# A nanobody against a Nocardioides response regulator

A phenylalanine stood out on one helix of the target, a response regulator from Nocardioides. Aspartates, a histidine and an arginine flanked its ring, and a proline-containing loop ran nearby. All structures and binding outcomes described here were computed, not measured.

Target sequence: MCVRSLVADDEPDIRDFIGHVLARAGHDVTTAGDGAEVLERASEDHFDLVVVDHHMPRMTGLAVADELSRASPDTKVLVMSGDLDVGREHPHFLPKPFNRGEFMAAVDSLLGLTG

Starting nanobody: DVQLVESGGGLVQPGGSLRLSCAASGFLDEDYIMSWFRQAPGKEREFIGAINYDGSLTYYAVSEKGRFTISRDNSKNTLYLQMNSLRPEDTAVYYCAASRYYTHLRVAAYYSYWGQGTLVTVSS

This is the structural model for those sequences.
């Protein structure tokens, strides 16, 4: 079974890049344009990983992470932001800008031996 | 160190075609996005398009998607820009650029490596 991943960023270029990187790593990738869409999709299906930008319309990445910690506690959530203060509010944080290697290192670290 | 050298610029008539090349040397692998920008006289550098490390994703400025095609040949470490149906407003210096960072890929300030540019003149 491959890792089921949901990627949310309101910037389509980043969303496409992240989705591609994860797909090449063998993930089954779904995308979302904002935090409310993340929660809608997570209510309809299970995801092992959610990668979410903090600064999105309607709902921040931290708010998504908080809701998923209650609604889907087995789901790992990685929050991305250029705002370093966000990293103080969530244990699994990737600062922007990042490169492909930094992104995959963060994902792999978060998932550990969950394979 | 990464070095980028553009070539293929020149004078072309409106409606014509031109293919630009960017020869890269140094370390370019799965971590680099490559892009084309252009700068017309008196204007800021303008994003044209980008291509990811393995060539599978391309990104274009909305206005250029139908006329311009970006590609790369990793066996030659070369980036290409095919320009068709050229117009006088396409006259500019064309720049090749590279970055390890995919955030803000349409913004020139986020690119670490730049070529010297090649001039394209579209004139009747």
């Amino acid at each position: 079974m491959c890792v089921r991943s949901l990627v949310a960023d309101d910037e389509p270029d980043i969303r496409d890049f992240i989705g591609h990187v994860l797909a090449r790593a063998g993930h089954d990738v779904t995308t979302a344009g904002d935090g409310a869409e993340v929660l809608e999709r997570a209510s309809e299906d299970h995801f092992d990983l959610v990668v979410v930008d903090h600064h999105m319309p309607r709902m921040t990445g931290l708010a998504v992470a908080d809701e998923l910690s209650r609604a889907s506690p087995d789901t790992k959530v990685l929050v991305m932001s250029g705002d370093l203060d966000v990293g103080r509010e969530h244990p699994h944080f990737l600062p922007k800008p990042f490169n492909r290697g930094e992104f995959m290192a963060a994902v792999d670290s978060l998932l550990g031996l969950t394979g | 160190d990464v070095q980028l050298v553009e070539s293929g610029g020149g004078l072309v008539q409106p409606g014509g075609s031109l293919r630009l090349s960017c020869a890269a040397s140094g370390f370019l692998d799965e971590d680099y996005i490559m892009s084309w920008f252009r700068q017309a006289p008196g204007k800021e550098r303008e994003f044209i398009g980008a291509i990811n490390y393995d060539g599978s994703l391309t990104y274009y400025a909305v206005s250029e998607k139908g006329r311009f095609t970006i590609s790369r040949d990793n066996s030659k470490n070369t980036l290409y820009l095919q320009m068709n149906s050229l117009r006088p407003e396409d006259t500019a210096v064309y720049y090749c650029a590279a970055s390890r960072y995919y955030t803000h890929l349409r913004v020139a300030a986020y690119y670490s490596y730049w070529g010297q540019g090649t001039l394209v003149t579209v004139s009747s």

Numbering ran sequentially along each chain, without an antibody scheme. Initially, the binder's CDR3 loop touched that phenylalanine, target Phe17, along with Asp13, Ile14 and the loop from Lys96 to Phe98. CDR2 hydrogen-bonded to target His20 and Arg24, and CDR1 formed a salt bridge with target Arg100.

## CDR3 and the target's proline loop

The first variant, Tyr53→Phe, Ser56→Asn and Tyr101→Leu, was set against the starting design, and its predicted binding was inferior. Binder Tyr53 had hydrogen-bonded to target His20 and Arg24, Ser56 had bonded to His20, and Tyr101 had rested on target Pro97 and Phe98. The variant could not be placed reliably, leaving the cause open.

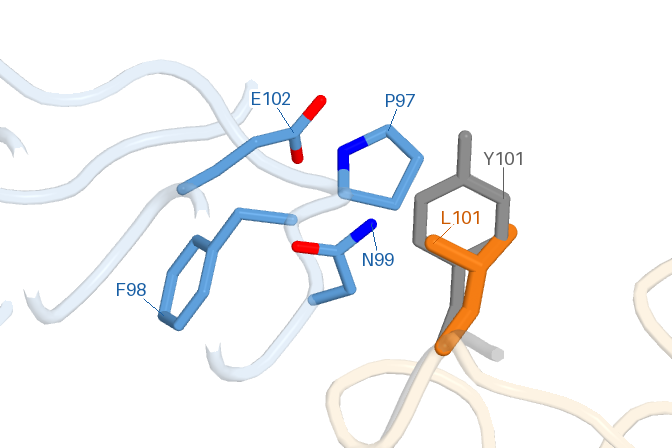
Binder Tyr101→Leu, with the old side chain gray, the new one orange, and target Pro97, Phe98, Asn99 and Glu102 blue. Here and below, any dashes link polar atoms that lie close in one sampled model; the description keeps to bonds found in a majority of the models.

The computed verdict on Tyr101→Asp, Tyr102→Leu and His104→Tyr was reduced binding. Binder Tyr101 had covered the proline loop and Tyr102 had met target Phe17, while His104 had lacked a steady partner. No dependable model showed what their replacements did.

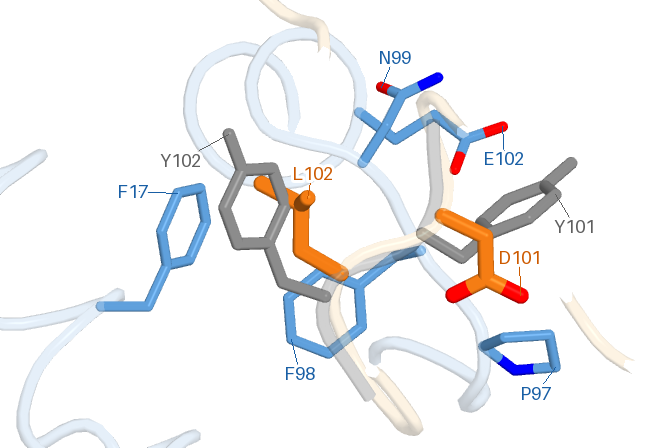
Binder Tyr101→Asp and Tyr102→Leu near target Phe17, Pro97 and Phe98.

Following Tyr101→Ile alone, the complex was predicted to be less stable. The ring that had lain on target Pro97 and Phe98 was gone, and the binder's placement became uncertain. Hydrophobicity alone apparently did not satisfy this position.

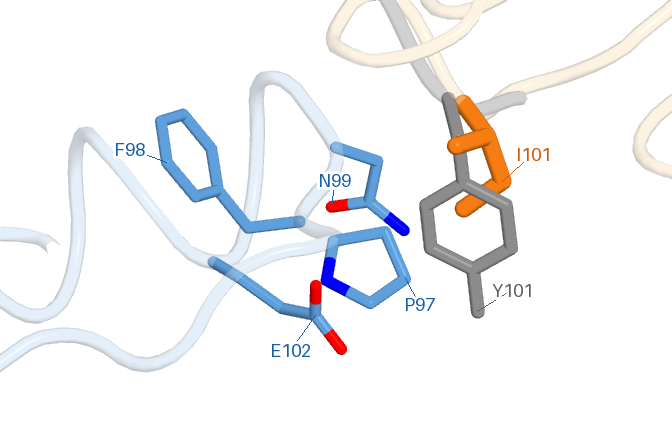
Binder Tyr101→Ile beside target Pro97, Phe98 and Asn99.

Tyr102→Leu alone gave what was expected to be a far better binder than the starting design. Where tyrosine had leaned on target Phe17, leucine lay against target Phe98, Asn99 and Arg100, making a backbone-to-backbone hydrogen bond with Phe98. Binder Ile33, Asn52 and Leu57 now reached Phe17. The smaller side chain plausibly let CDR3 settle against the target loop while the other CDRs closed around the ring. This became the best design so far.

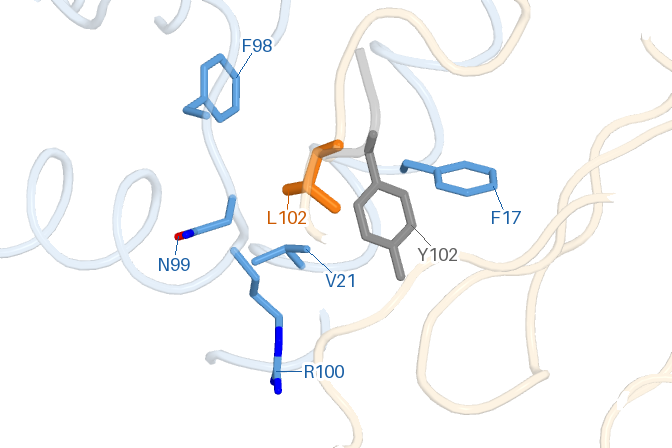
Binder Tyr102→Leu among target Phe17, Val21, Phe98, Asn99 and Arg100.

## CDR2 and the helix bearing His20

Leu57→Phe with Tyr101→Leu pushed predicted binding downward. Binder Phe57 kept leucine's contacts with target Phe17 and His20 and added Asp16, while Leu101 added target Asn99. However, binder Asn52 left Phe17, Tyr53 left target Arg100, and Asp54 lost its hydrogen bond to His20. The bulkier ring may have disturbed CDR2, although its effect was not isolated.

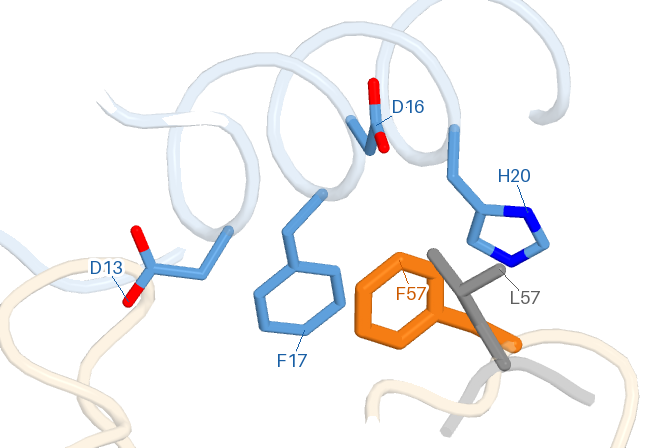
Binder Leu57→Phe beside target Asp13, Asp16, Phe17 and His20.

For Asn52→Met, Asp54→Trp and Tyr101→Ile, the prediction was sharply reduced binding. Binder Asn52 had touched target Phe17, and Asp54 had hydrogen-bonded to His20 and paired with Arg24. Tryptophan could not supply that salt bridge, but without a trustworthy structure the loss could not be assigned to any one replacement.

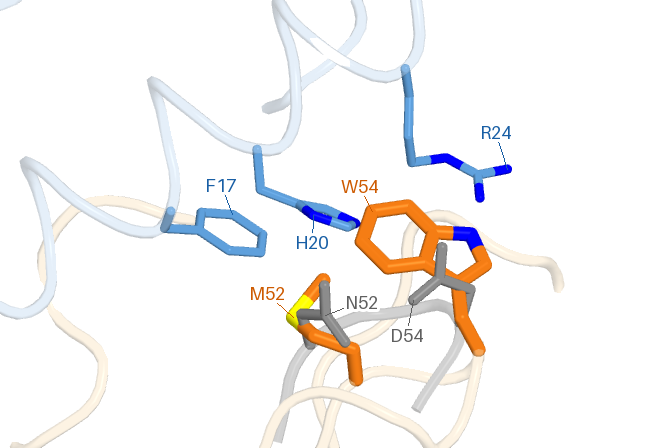
Binder Asp54→Trp and Asn52→Met near target Phe17, His20 and Arg24.

## CDR1 and CDR3 around target Arg100

The variant with Asp31→Ile, Arg100→Glu and His104→Tyr was compared with the best design so far, and its modelled binding was superior. Binder position 31 traded its salt bridge with target Arg100 for a backbone hydrogen bond. Binder Glu100 settled on target Asn99, which the arginine had only grazed, and Tyr104 extended histidine's contact with target Lys96 to Pro97.

Nearby, the backbone of binder Asp29 bonded to target Arg100, and Tyr32 engaged target Phe17 and His20. Removing a positive charge near the target's arginine may have helped, but the credit could not be divided. All three replacements were carried forward.

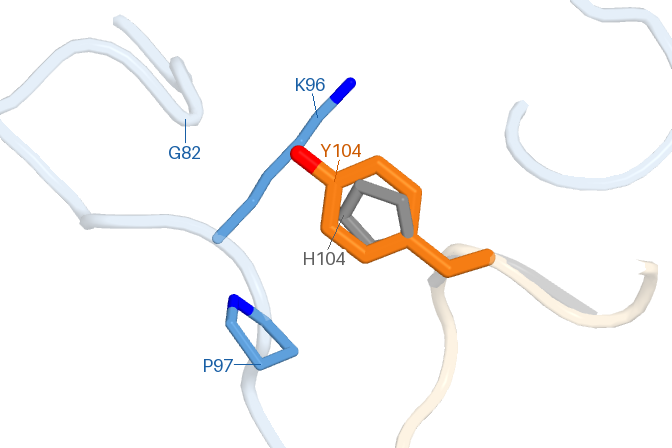
Binder His104→Tyr beside target Gly82, Lys96 and Pro97.

The verdict on Tyr32→Phe was essentially unchanged predicted binding. The ring still met target Phe17, Val21 and Arg100, but its hydrogen bond to His20 disappeared, as did the His20 contacts of binder Tyr53 and Ser56. The hydroxyl seemed dispensable, though the replacement was not kept.

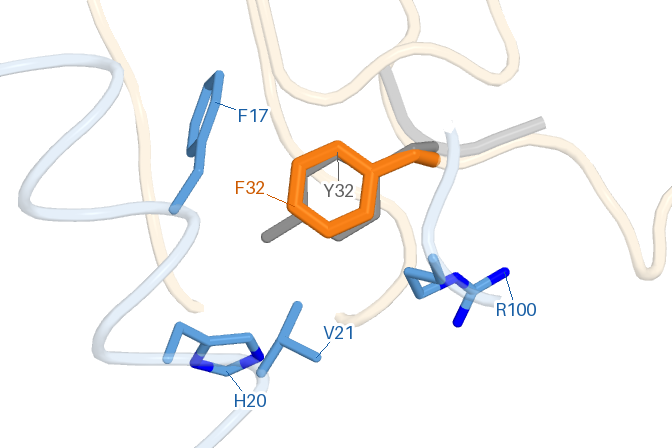
Binder Tyr32→Phe among target Phe17, His20, Val21 and Arg100.

After Tyr101→Leu and Ala109→Glu, the modelled complex was about equally stable. Binder Leu101 held target Pro97 and Phe98 and added Asn99, while Glu100 slipped off Asn99. Neither side chain at binder position 109 made lasting contact. Leucine appeared tolerable at 101, but the best design so far stayed as it was.

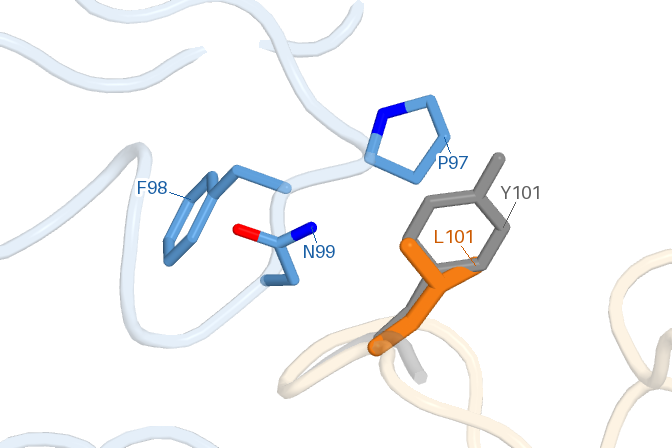
Binder Tyr101→Leu against target Pro97, Phe98 and Asn99.

Leu57→Ile, Tyr101→Trp and Arg106→Lys made what was predicted to be a far poorer binder. Ile57 kept the same helix partners, and Trp101 added target Asn99. Binder Lys106, however, only brushed target Asp13, where arginine had formed a salt bridge. Binder Ile31 and Tyr32 also lost their hydrogen bonds to target Arg100 and His20, respectively. The missing salt bridge was one plausible cause among several.

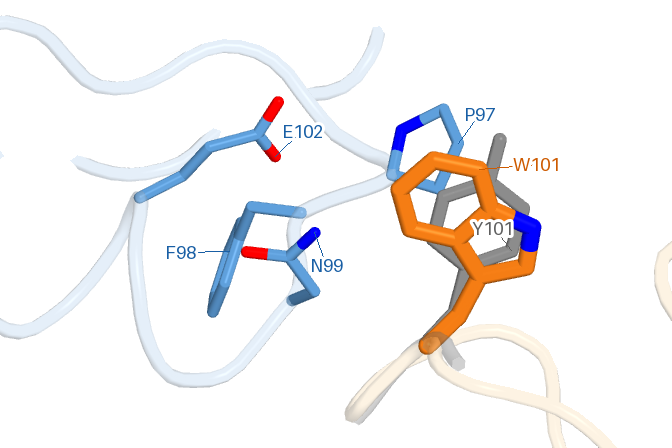
Binder Tyr101→Trp near target Pro97, Phe98, Asn99 and Glu102.

Tyr32→Phe with Tyr101→Asp drove computed binding steeply downward. No reliable arrangement emerged. Because Phe32 alone had been neutral, suspicion fell on aspartate, which put a short, charged group where a ring had covered the nonpolar surface of target Pro97 and Phe98.

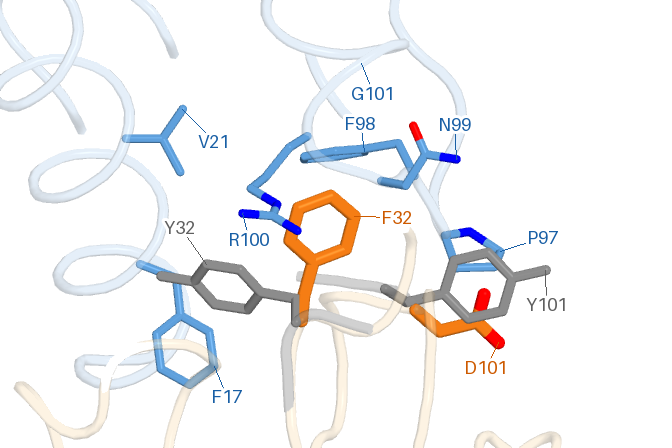
Binder Tyr32→Phe and Tyr101→Asp, laid onto the earlier design's pose, near target Phe17, Val21, Pro97, Phe98 and Arg100.

## Target Phe17 and the neighbouring loop

The call on Ile33→Phe was a large drop in predicted binding. This CDR1 position still touched target Phe17, but binder Leu102 no longer did. The hydrogen bonds from binder Ile31 to target Arg100 and from Tyr32 to target His20 also vanished. The larger side chain probably crowded the space around Phe17.

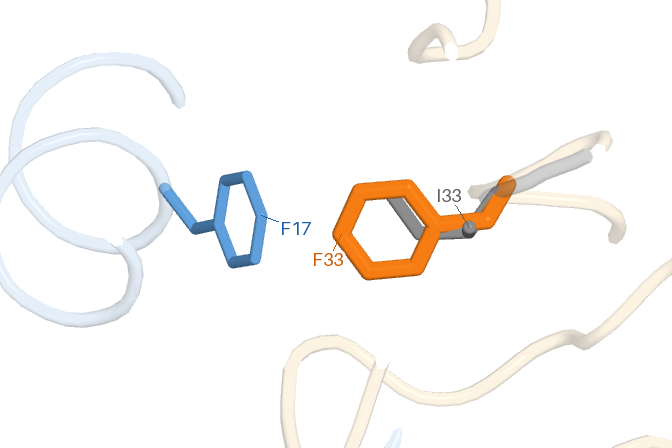
Binder Ile33→Phe against target Phe17.

Set against the best design so far, Glu100→Tyr with Arg106→Tyr was far inferior in predicted binding. Binder Glu100 had rested on target Asn99 and Arg106 had paired with target Asp13, whereas both tyrosines merely skimmed the surface. Losing the Asp13 salt bridge again accompanied a large decline, though again alongside other changes.

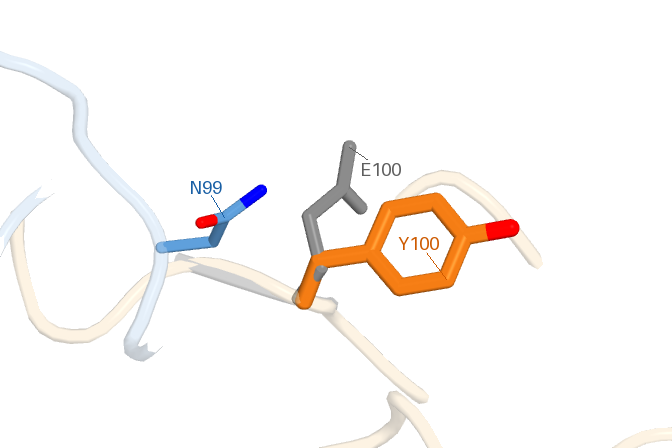
Binder Glu100→Tyr beside target Asn99.

The computed verdict on Tyr32→Val with Tyr101→Leu was improved binding. Binder Val32 kept target Phe17 and Arg100 but gave up Val21 and His20, and Leu101 added target Asn99. Binder Asn52 and Tyr53 gained contact with Phe17 and Leu102 reached target Phe103, although Ile31 lost its backbone bond and CDR2 lost contacts with target Asp16.

Since Leu101 had appeared in a neutral variant, the smaller residue at 32 may have made room for closer packing, but valine was never tested alone. Both replacements were carried forward.

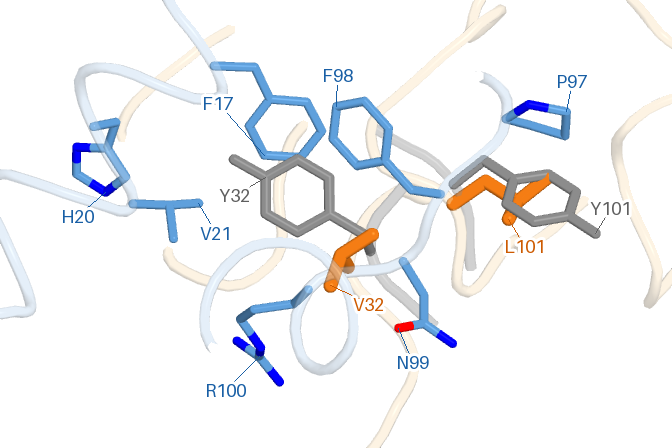
Binder Tyr101→Leu and Tyr32→Val with target Phe17, His20, Val21 and Pro97 through Arg100.

Following Val32→Asp and Ser56→Phe, the complex was predicted to be less stable. Binder Asp32 gained a salt bridge and a hydrogen bond with target Arg100 but left Phe17, as did Ile33. Binder Phe56 touched target His20 without serine's hydrogen bond. The new charge pair apparently did not repay those losses.

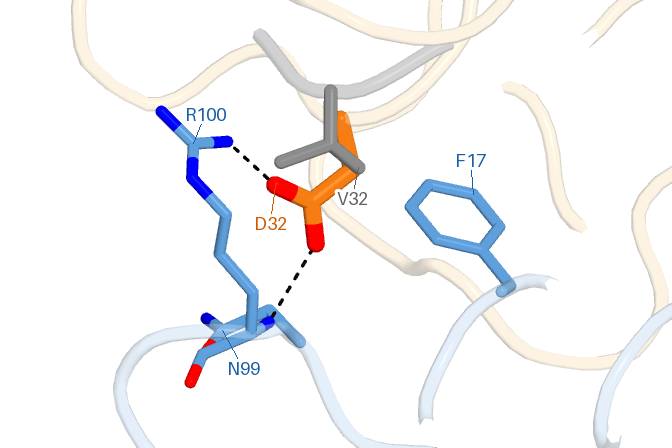
Binder Val32→Asp near target Phe17, Asn99 and Arg100.

Ile33→Val yielded what was expected to be a poorer binder. Valine still touched target Phe17, and binder Leu57 gained target Asp16, so the contacts did not explain the decline. One methyl group fewer may have filled the space less well.

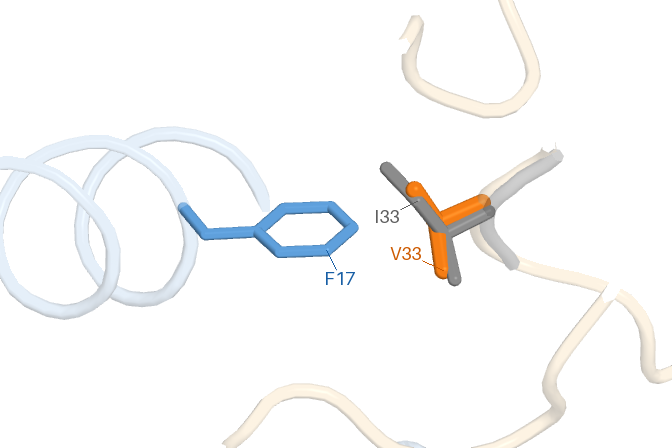
Binder Ile33→Val beside target Phe17.

Together, Asp29→Gly, Ile33→Leu and Leu101→Trp moved predicted binding downward. Each position kept its target partners: Arg100, Phe17 and the proline loop, respectively. Binder Thr103, however, lost its contact with target Pro97 and its hydrogen bond to the Phe98 backbone. Tryptophan may have displaced this part of CDR3, though the other replacements could also have contributed.

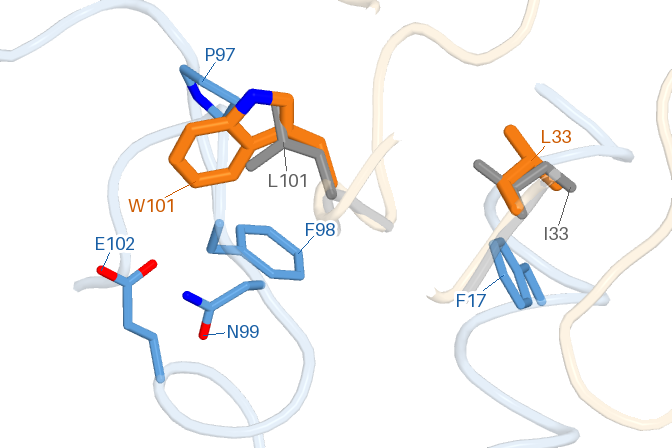
Binder Leu101→Trp and Ile33→Leu near target Phe17, Pro97, Phe98 and Asn99.

For Asp54→Gly with Leu102→Val, the prediction was greatly reduced binding. Binder Asp54 had held target His20 and Arg24, while Leu102 had nestled among target Phe17, Val21, Phe98, Asn99, Arg100 and Phe103. Glycine removed the charge and valine shortened the reach. Either could have mattered, and the variant had no dependable placement.

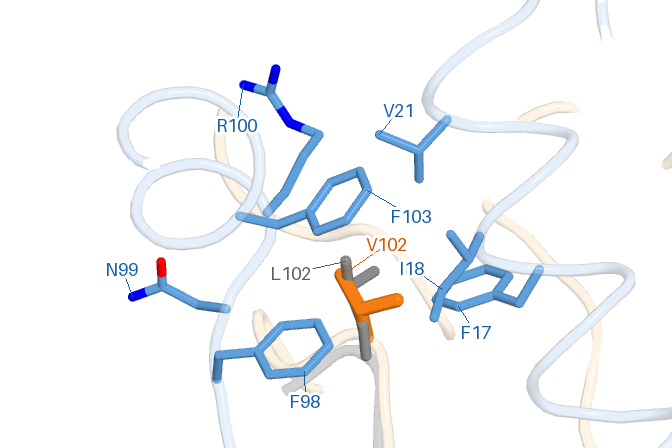
Binder Leu102→Val among target Phe17, Ile18, Val21, Phe98 and Phe103.

## The whole interface

The best design overall came from the Tyr32→Val and Tyr101→Leu variant, which also carried Asp31→Ile, Arg100→Glu, Tyr102→Leu and His104→Tyr. It was predicted to bind far better than the start, with a confidently modelled interface.

Final sequence: DVQLVESGGGLVQPGGSLRLSCAASGFLDEIVIMSWFRQAPGKEREFIGAINYDGSLTYYAVSEKGRFTISRDNSKNTLYLQMNSLRPEDTAVYYCAASELLTYLRVAAYYSYWGQGTLVTVSS

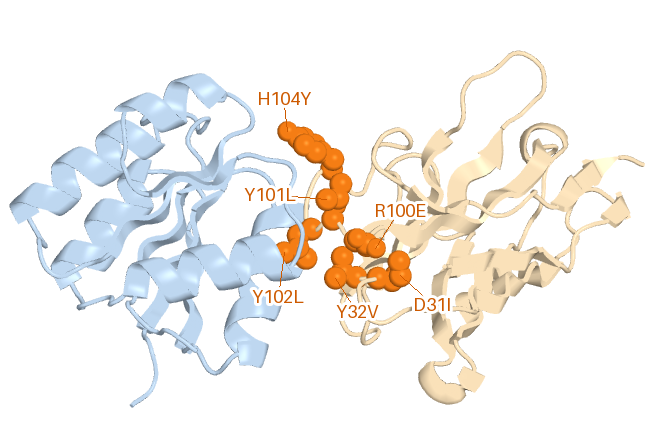
The whole final complex, with the target pale blue, the binder pale orange, and side chains that differ from the start as orange spheres.

The predictions favored moderately sized aliphatic side chains around target Phe17 and the proline loop. The clearest evidence supported binder Leu102, which spanned helix and loop and bonded to the Phe98 backbone, and Ile33, where both a larger and a smaller residue fared worse. Val32 and Leu101 were favored as a pair, and Ile31, Glu100 and Tyr104 as a group.

Around that core, the predictions favored keeping polar partners: binder Asp54 for target His20 and Arg24, Arg106 for target Asp13, and Thr103 for the target Phe98 backbone. That evidence came only from combined replacements.

The predictions disfavored tyrosine at binder position 102, phenylalanine or valine at 33, and isoleucine at 101. Aspartate and tryptophan at 101 appeared only in poorer variants, as did new aromatic rings at 54, 56, 57, 100 and 106, although none of these was tested alone.